Changes to an antibody Fv against ribosomal protein L29

A single tyrosine stood out on the helical site studied here, the only one in the target, 50S ribosomal protein L29 from the Microgenomates group. Around it lay aliphatic and polar side chains and many positive charges. The structures and outcomes described are all computed predictions, and none came from an assay.

Target sequence: MATSKTKSNTSANITELNKELTKINQELQATRLDIKAGVQSNTNAHKPLKRKKAQLIYQIHQLTKQTKK

Starting antibody Fv: VH: QVQLVQSGAEVKKPGASVKVSCKASGYTFTDDFIHWVRQAPGQGLEWMGTIWPLLGLTNYAQKFQGRVSMTRDTSTSTVYMELSSLRYEDTAVYYCARQELSDYISPSGYARFGEMYWGQGTLVTVSS VL: QSVLTQPASVSGSPGQSITISCTGTSSDIGDDAVVSWYQQHPGKAPKLMIYEDSKRASGVSSRFSGSKSGNTASLTISGLQAEDEADYYCFSHELFSDAVFGGGTKLTVL

Predicted complex (target, then binder):
Amino acid sequence: MATSKTKSNTSANITELNKELTKINQELQATRLDIKAGVQSNTNAHKPLKRKKAQLIYQIHQLTKQTKK
Amino acid sequence: QVQLVQSGAEVKKPGASVKVSCKASGYTFTDDFIHWVRQAPGQGLEWMGTIWPLLGLTNYAQKFQGRVSMTRDTSTSTVYMELSSLRYEDTAVYYCARQELSDYISPSGYARFGEMYWGQGTLVTVSS
Amino acid sequence: QSVLTQPASVSGSPGQSITISCTGTSSDIGDDAVVSWYQQHPGKAPKLMIYEDSKRASGVSSRFSGSKSGNTASLTISGLQAEDEADYYCFSHELFSDAVFGGGTKLTVL
């Protein structure tokens, strides 16, 4: 019962994290293009998005390892 | 032993599409990233894009955006790269490469990577 | 799409040391990226020599070393041997983001 509930919650968490990761990846790509084109004057505007992207990938990776145990 | 086995050589006409396969074995297919890299005759290596098989999520080089599609089939541990609207300059050897991902991610979001393992390459010739 | 800058060619005599430079031209790629180095002999797939800036790949001689400072990575080959004659590429990438190869360096052993 606890294993089944934990597995179900983990799958829902991965689904929600994937949605967030997809959004962040799209935002990061757009921000980098704006910096390259000179539209975005802050050449570091992409760094918080990179950090959040890395954290999302890490969280998904860790959750995947938990379900394999 | 990690292996990436690619589909055989192809000859295509300009304007056509090509789909190259890359079957992975010897590791957990969904854990790591797979890059696609090409090399035209006498030229250097060129990164085309990356797929994460776990999610089917892709990141394409800007040069190929709109012409390239990378997909996977987790049941056969296979990734695919499809390049459309072929031109003569797309004649190249196409490689898939597995990028091992380390478990470490720093508080700043920096990640470590392990080694990279390459497929044998697939020659795609675009000619009339 | 950017290309990391490498010298087109370098040469050295057997037993000498040489260094191949690789300089980033884009702040995005030179930021939090890691650098790898590949050796390629004619007609063969690239072989990984150095990864994560300075780590030798499995089975690679200790004659090969890598370093990174600022936006420049370096591959140093000591004790040059005839079989080191090949093309060398640097590769810079970040976690699931854009990646880029250097233009390549032809090493000749004279």

Residues are numbered sequentially along each chain. In the starting model, the heavy-chain CDR-H2 loop lay against the target's Leu21, Ile57 and Ile60, CDR-H3 reached its Tyr58, and acidic light-chain residues met its Arg32 and Lys50. Each candidate was made from the best design so far, the incumbent, and compared with it.

The first candidate carried glutamate in place of heavy-chain Gly109, isoleucine in place of light-chain Asp28 and glutamate in place of light-chain Asp32. Gly109 had grazed the target's Arg51 and Ala54, Asp28 had no steady contact, and Asp32 had formed a salt bridge with target Lys50. It came out behind in the prediction, with no reliable pose, and the responsible change could not be identified.

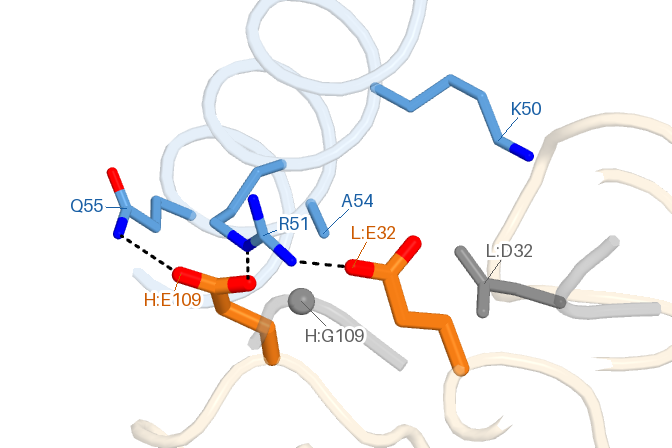
Glutamates in place of heavy-chain Gly109 and light-chain Asp32 near target Lys50, Arg51 and Ala54, with old side chains gray, new ones orange and target residues blue. Each close-up shows one of several predicted models, with close polar atoms joined by dashes; some don't hold up in repeat predictions, and the text doesn't count them.

The next combined valine in place of heavy-chain Ile105, threonine in place of light-chain Asp28 and tryptophan in place of light-chain Phe96. Ile105 had rested on target Tyr58, Asp28 had no regular partner, and Phe96 had packed against target Lys53 while hydrogen-bonding to it through the backbone. The prediction put this candidate behind and could not place it confidently. A shorter side chain and a bulkier ring may each have disturbed the fit.

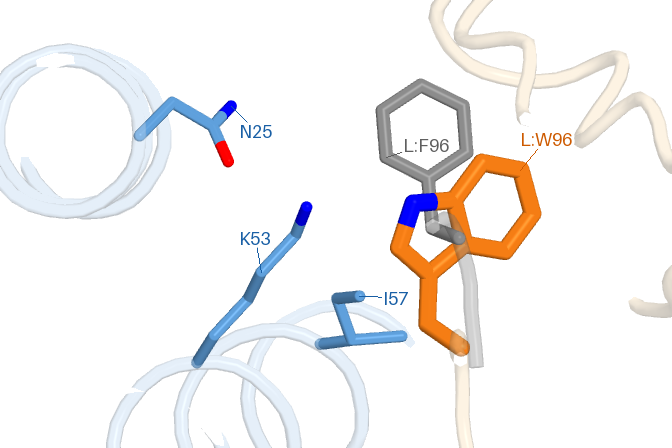
Tryptophan in place of light-chain Phe96, with target Asn25, Lys53 and Ile57.

Leucine in place of heavy-chain Ile105 was then tested with arginine in place of heavy-chain Tyr110 and threonine in place of light-chain Val34. Of the old residues, only Ile105 had a steady contact, with target Tyr58. This set came out behind, again without a dependable pose. An added positive charge may have been unwelcome on so basic a target, but it was not tested alone.

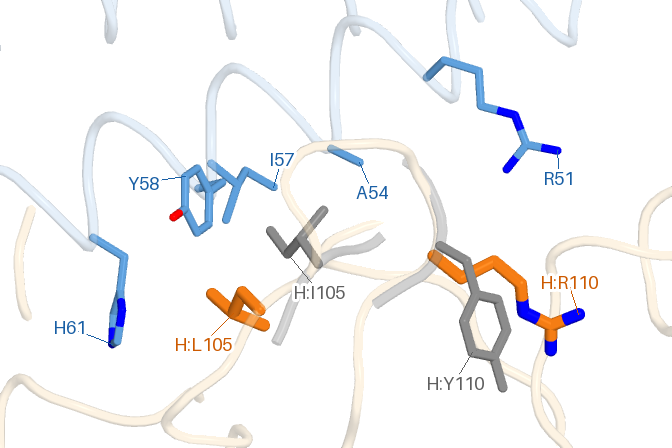
Leucine and arginine in place of heavy-chain Ile105 and Tyr110, near target Arg51, Ile57 and Tyr58.

Histidine in place of heavy-chain Trp52 altered a residue that had covered the target's Leu21, Ile57 and Ile60. The candidate fell behind in the prediction, and its position was uncertain. The smaller, more polar ring probably could not cover that hydrophobic patch as the indole had.

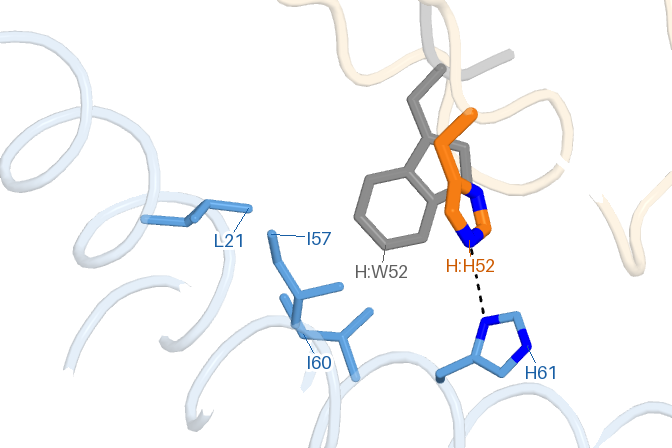
Histidine in place of heavy-chain Trp52, with target Leu21, Ile57, Ile60 and His61.

Serine in place of heavy-chain Pro107 changed a CDR-H3 residue with no steady target contact. It came out behind, and no convincing pose emerged. Contacts did not explain this, although proline restricts the backbone and may have helped hold the loop in shape.

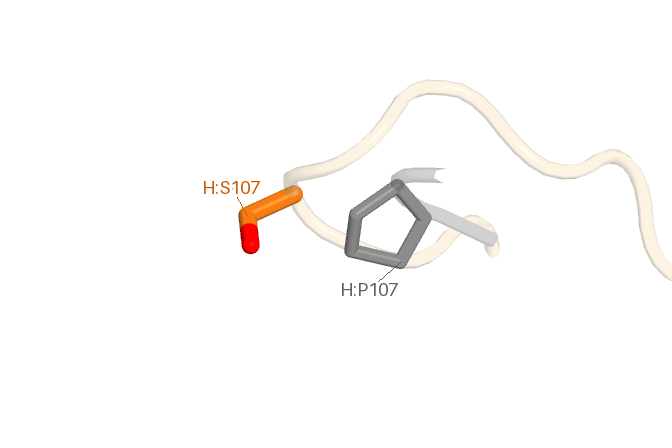
Serine in place of heavy-chain Pro107, with no target residue close enough to draw.

Serine in place of heavy-chain Ile105 altered the residue lying against target Tyr58. The prediction placed it behind, with no trustworthy pose. A small hydroxyl-bearing side chain presumably offered the aromatic ring too little nonpolar surface.

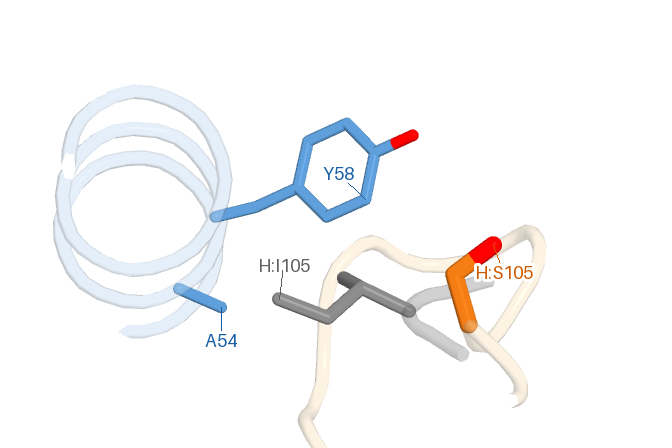
Serine in place of heavy-chain Ile105, laid onto the earlier pose beside target Ala54 and Tyr58.

Aspartate in place of light-chain Ser97 changed a CDR-L3 residue that had hydrogen-bonded to target Arg32. This candidate came out ahead in the prediction and became the incumbent. Asp97 formed a salt bridge with Arg32, and that charge pairing was the likely benefit, even though light-chain Glu94 lost its own bridge to the arginine. In the heavy chain, Thr58 gained a backbone hydrogen bond to target Asn25 and Gln62 reached target Lys36, while Trp52 lost its packing on target Leu21 and Asp103 traded its salt bridge with target Lys65 for a backbone hydrogen bond.

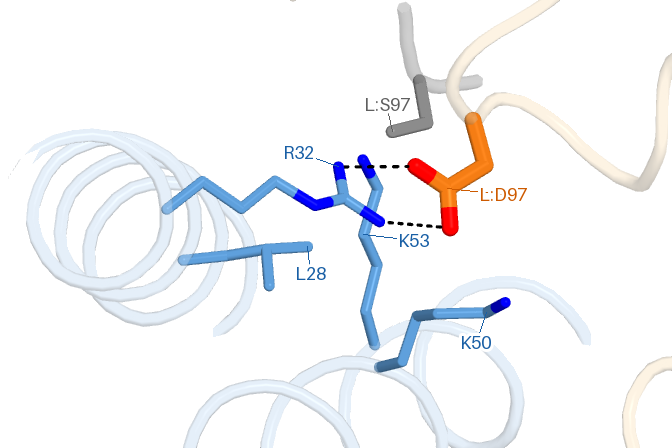
Aspartate in place of light-chain Ser97, with target Leu28, Arg32, Lys50 and Lys53.

Three light-chain changes followed: serine in place of Asp28, aspartate in place of Glu94 and arginine in place of Asp97. Asp28 had no steady contact, whereas Glu94 and Asp97 had formed salt bridges with the target's Lys50 and Arg32, respectively. The candidate came out far behind and could not be placed reliably. Repulsion between the new arginine and Arg32 was a plausible cause, though the other changes may have contributed.

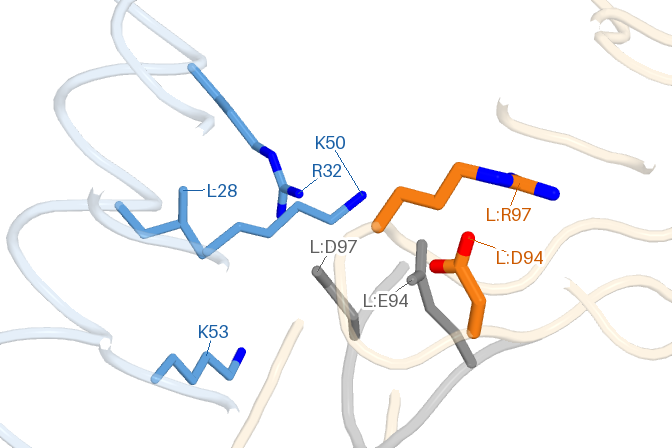
Arginine and aspartate in place of light-chain Asp97 and Glu94, laid onto the earlier pose near target Arg32 and Lys50.

Valine in place of heavy-chain Leu55 shortened a CDR-H2 side chain that had packed against target Asn18. The prediction put it ahead, and it joined Asp97 in the incumbent. Val55 kept the packing and added a backbone hydrogen bond to Asn18, perhaps because its compact side chain let the loop sit closer to the helix.

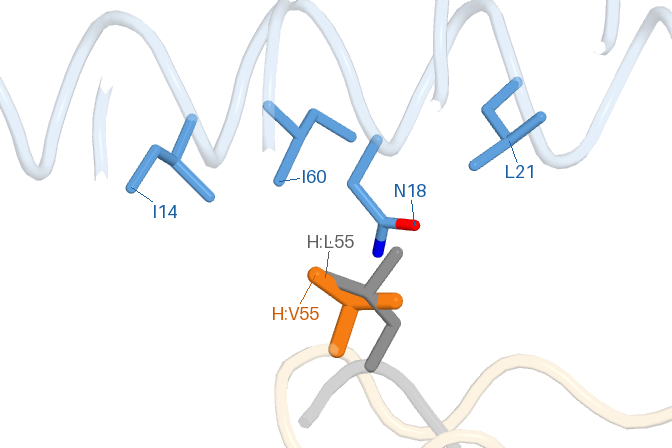
Valine in place of heavy-chain Leu55, with target Ile14, Asn18, Leu21 and Ile60.

The next candidate had three heavy-chain changes: asparagine in place of Val55, leucine in place of Ile105 and asparagine in place of Gly109. On the target, Val55 had packed on and hydrogen-bonded to Asn18, Ile105 now lay against both Tyr58 and His61, and Gly109 had brushed Ala54. It came out behind in the prediction. Asn55 still packed on and hydrogen-bonded to Asn18, but Leu105 touched only His61, and Asn109 found no steady partner. Heavy-chain Gln62 also left target Leu33, while light-chain Phe96 gained packing on target Lys53. Losing the tyrosine contact may have mattered, but no single change could be blamed.

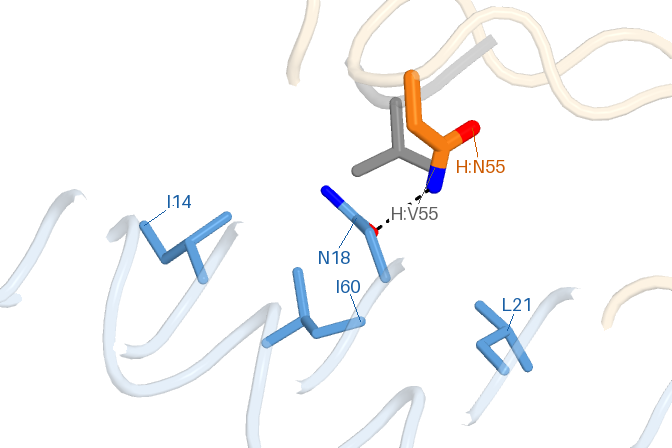
Asparagine in place of heavy-chain Val55, with target Ile14, Asn18, Leu21 and Ile60.

Another heavy-chain set put histidine in place of Trp52, leucine in place of Val55 and serine in place of Ile105. The old residues had covered, respectively, the target's Leu21, Ile57 and Ile60, its Asn18, and its Tyr58 and His61. The prediction left this candidate far behind, without a credible pose. That agreed with the single changes, since each new residue had already fared worse than the one it replaced.

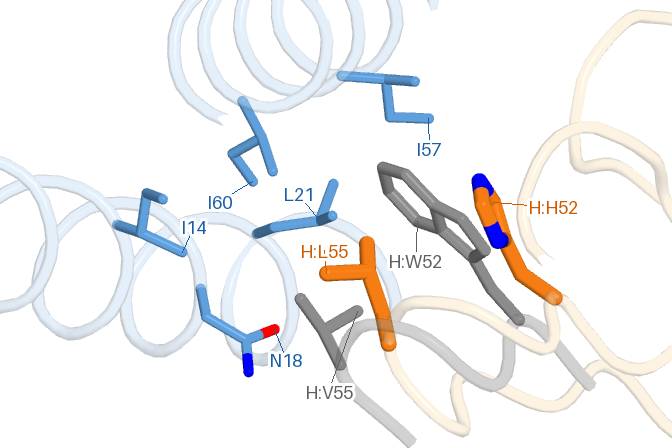
Leucine and histidine in place of heavy-chain Val55 and Trp52, near target Asn18, Leu21, Ile57 and Ile60.

Proline in place of heavy-chain Leu57 changed a residue that had packed against the target's Leu21 and Asn25. It came out behind. Pro57 only skimmed target Asn18 and Leu21, and a new hydrogen bond from heavy-chain Gln65 to target Gln29 did not compensate. Proline probably lacked leucine's reach and may also have bent the loop.

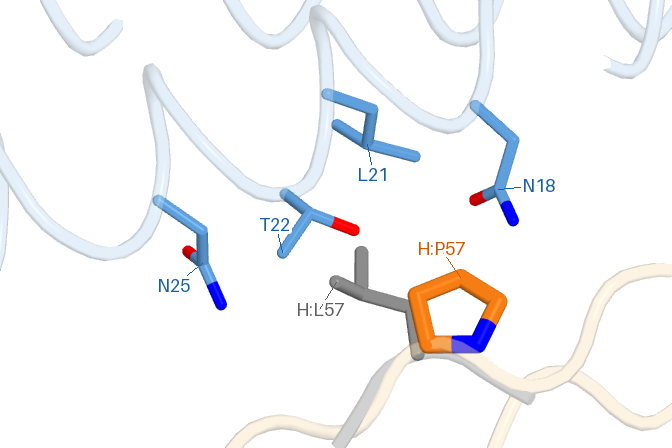
Proline in place of heavy-chain Leu57, with target Asn18, Leu21, Thr22 and Asn25.

Phenylalanine in place of heavy-chain Asn59 replaced a residue hydrogen-bonded to the target's Asn25 and Gln29. This candidate came out far behind in the prediction. The ring packed against target Asn25 and Lys53 but could make neither hydrogen bond, so it probably covered polar groups without satisfying them.

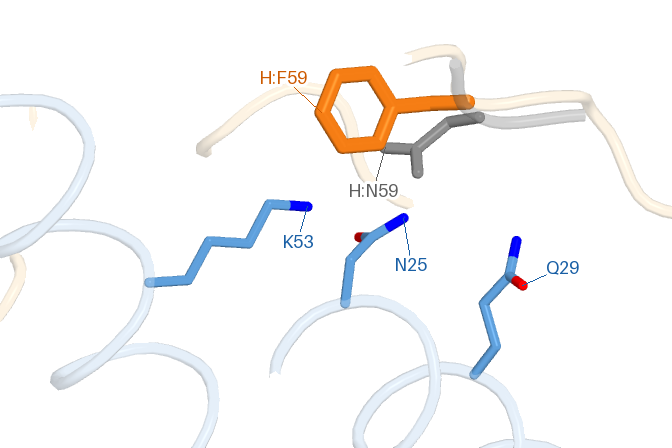
Phenylalanine in place of heavy-chain Asn59, with target Asn25, Gln29 and Lys53.

Leucine in place of heavy-chain Ile105 was next combined with leucine in place of heavy-chain Ala111 and aspartate in place of light-chain Ala33. Ile105 had touched the target's Tyr58 and His61, and neither alanine had a steady contact. The candidate came out ahead, and all three changes entered the incumbent. In a shifted pose, Leu105 lay on Tyr58, Leu111 spanned the target's Ala54, Ile57 and Tyr58, and Asp33 formed a salt bridge with target Lys50.

Heavy-chain Phe33, Asn59 and Leu101 also gained contacts with target Ile57, Lys53 and His61, respectively. Heavy-chain Pro107 left Tyr58, and in the light chain Leu95 left Ile57 and Glu94 lost its bridge to Lys50. Wider hydrophobic coverage and the new charge pair were plausible benefits, but neither was isolated, and Leu105 had also appeared in two candidates that fell behind.

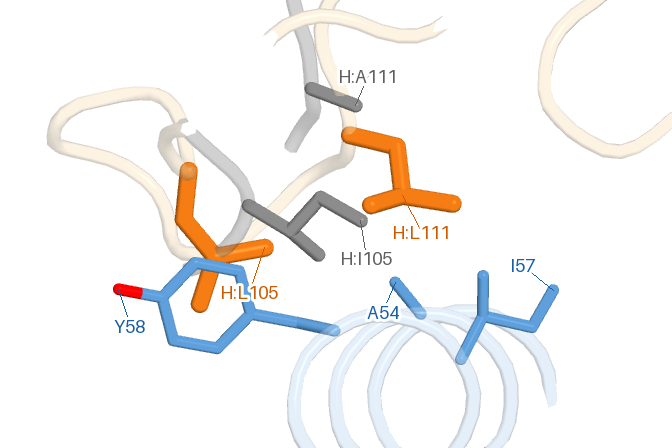
Leucines in place of heavy-chain Ile105 and Ala111 near target Ala54, Ile57 and Tyr58, with the old binder laid onto the new pose.

Leucine in place of heavy-chain Ser102 enlarged a residue that had only grazed target His61. It came out about level in the prediction, and the incumbent was retained. Leu102 made no steady contact, so its extra nonpolar surface apparently went unused.

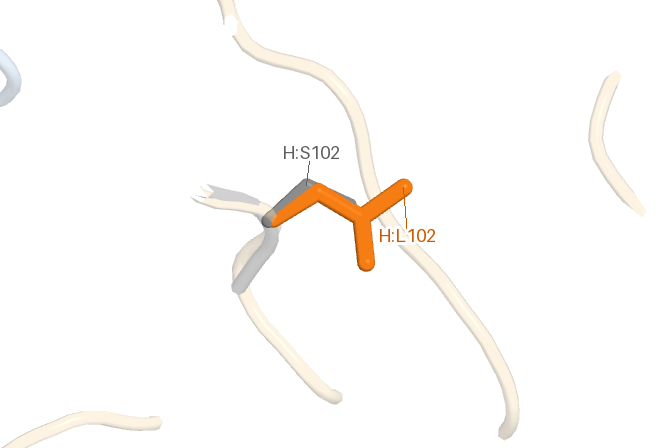
Leucine in place of heavy-chain Ser102, with no target residue close enough to draw.

A further candidate carried lysine in place of heavy-chain Asp31, serine in place of heavy-chain Asp103 and glycine in place of light-chain Asp32. These aspartates had formed salt bridges with the target's Lys68, Lys65 and Lys50, respectively. The prediction put it behind. Lys31 packed on target His61, Ser103 hydrogen-bonded to target Lys65 and, through the backbone, to target Gln62, and Gly32 had no steady contact. Light-chain Asp97 also lost its packing on target Arg32. The new contacts probably could not replace three charge pairs, whose individual worth remained unknown.

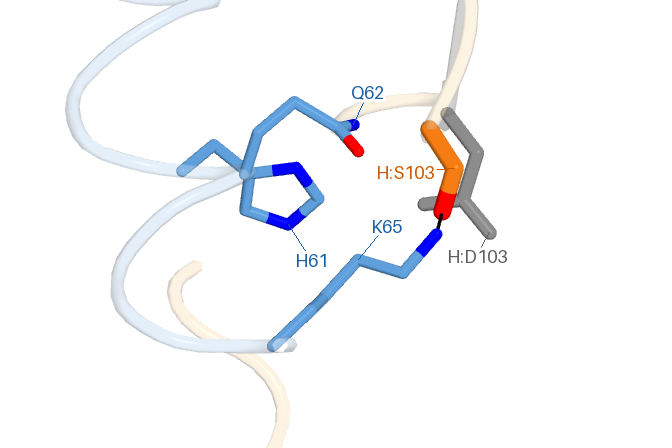
Serine in place of heavy-chain Asp103, with target His61, Gln62 and Lys65.

The best design overall thus carried heavy-chain Val55, Leu105 and Leu111 with light-chain Asp33 and Asp97. It came out far ahead of the starting design in the prediction, although its modelled interface was only moderately confident.

Final design: VH: QVQLVQSGAEVKKPGASVKVSCKASGYTFTDDFIHWVRQAPGQGLEWMGTIWPLVGLTNYAQKFQGRVSMTRDTSTSTVYMELSSLRYEDTAVYYCARQELSDYLSPSGYLRFGEMYWGQGTLVTVSS VL: QSVLTQPASVSGSPGQSITISCTGTSSDIGDDDVVSWYQQHPGKAPKLMIYEDSKRASGVSSRFSGSKSGNTASLTISGLQAEDEADYYCFSHELFDDAVFGGGTKLTVL

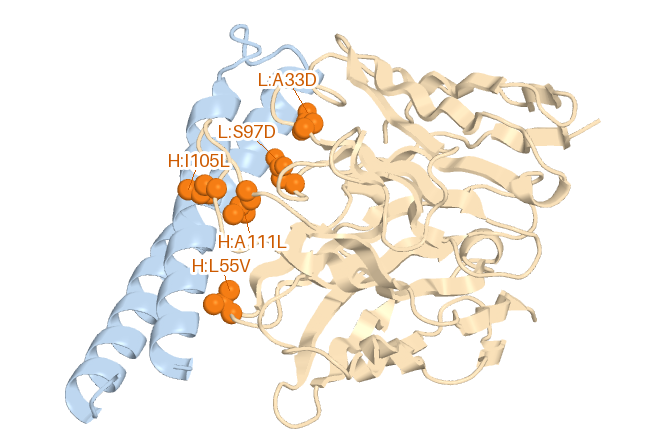
The whole final complex, with the target pale blue, the binder pale orange and side chains that differ from the start as orange spheres.

The predictions favored nonpolar coverage of the target's hydrophobic patch: a large aromatic at heavy-chain position 52 over Leu21, Ile57 and Ile60, leucine at heavy-chain 57 beside Leu21, and sizeable aliphatic residues at heavy-chain 105 and 111 around Tyr58. At the polar edge, they favored compact valine at heavy-chain 55 against target Asn18 and a hydrogen-bonding side chain at heavy-chain 59 near target Asn25.

They also favored acidic partners for the target's positive charges, most clearly light-chain Asp97 for Arg32. Light-chain Asp32 and Asp33 for Lys50, and heavy-chain Asp103 and Asp31 for Lys65 and Lys68, had support only from combined changes. The predictions argued against small polar replacements on the hydrophobic patch, phenylalanine at heavy-chain 59, proline at heavy-chain 57 and serine in place of heavy-chain Pro107. Less directly, they discouraged removing acidic partners or adding positive charge opposite this basic surface.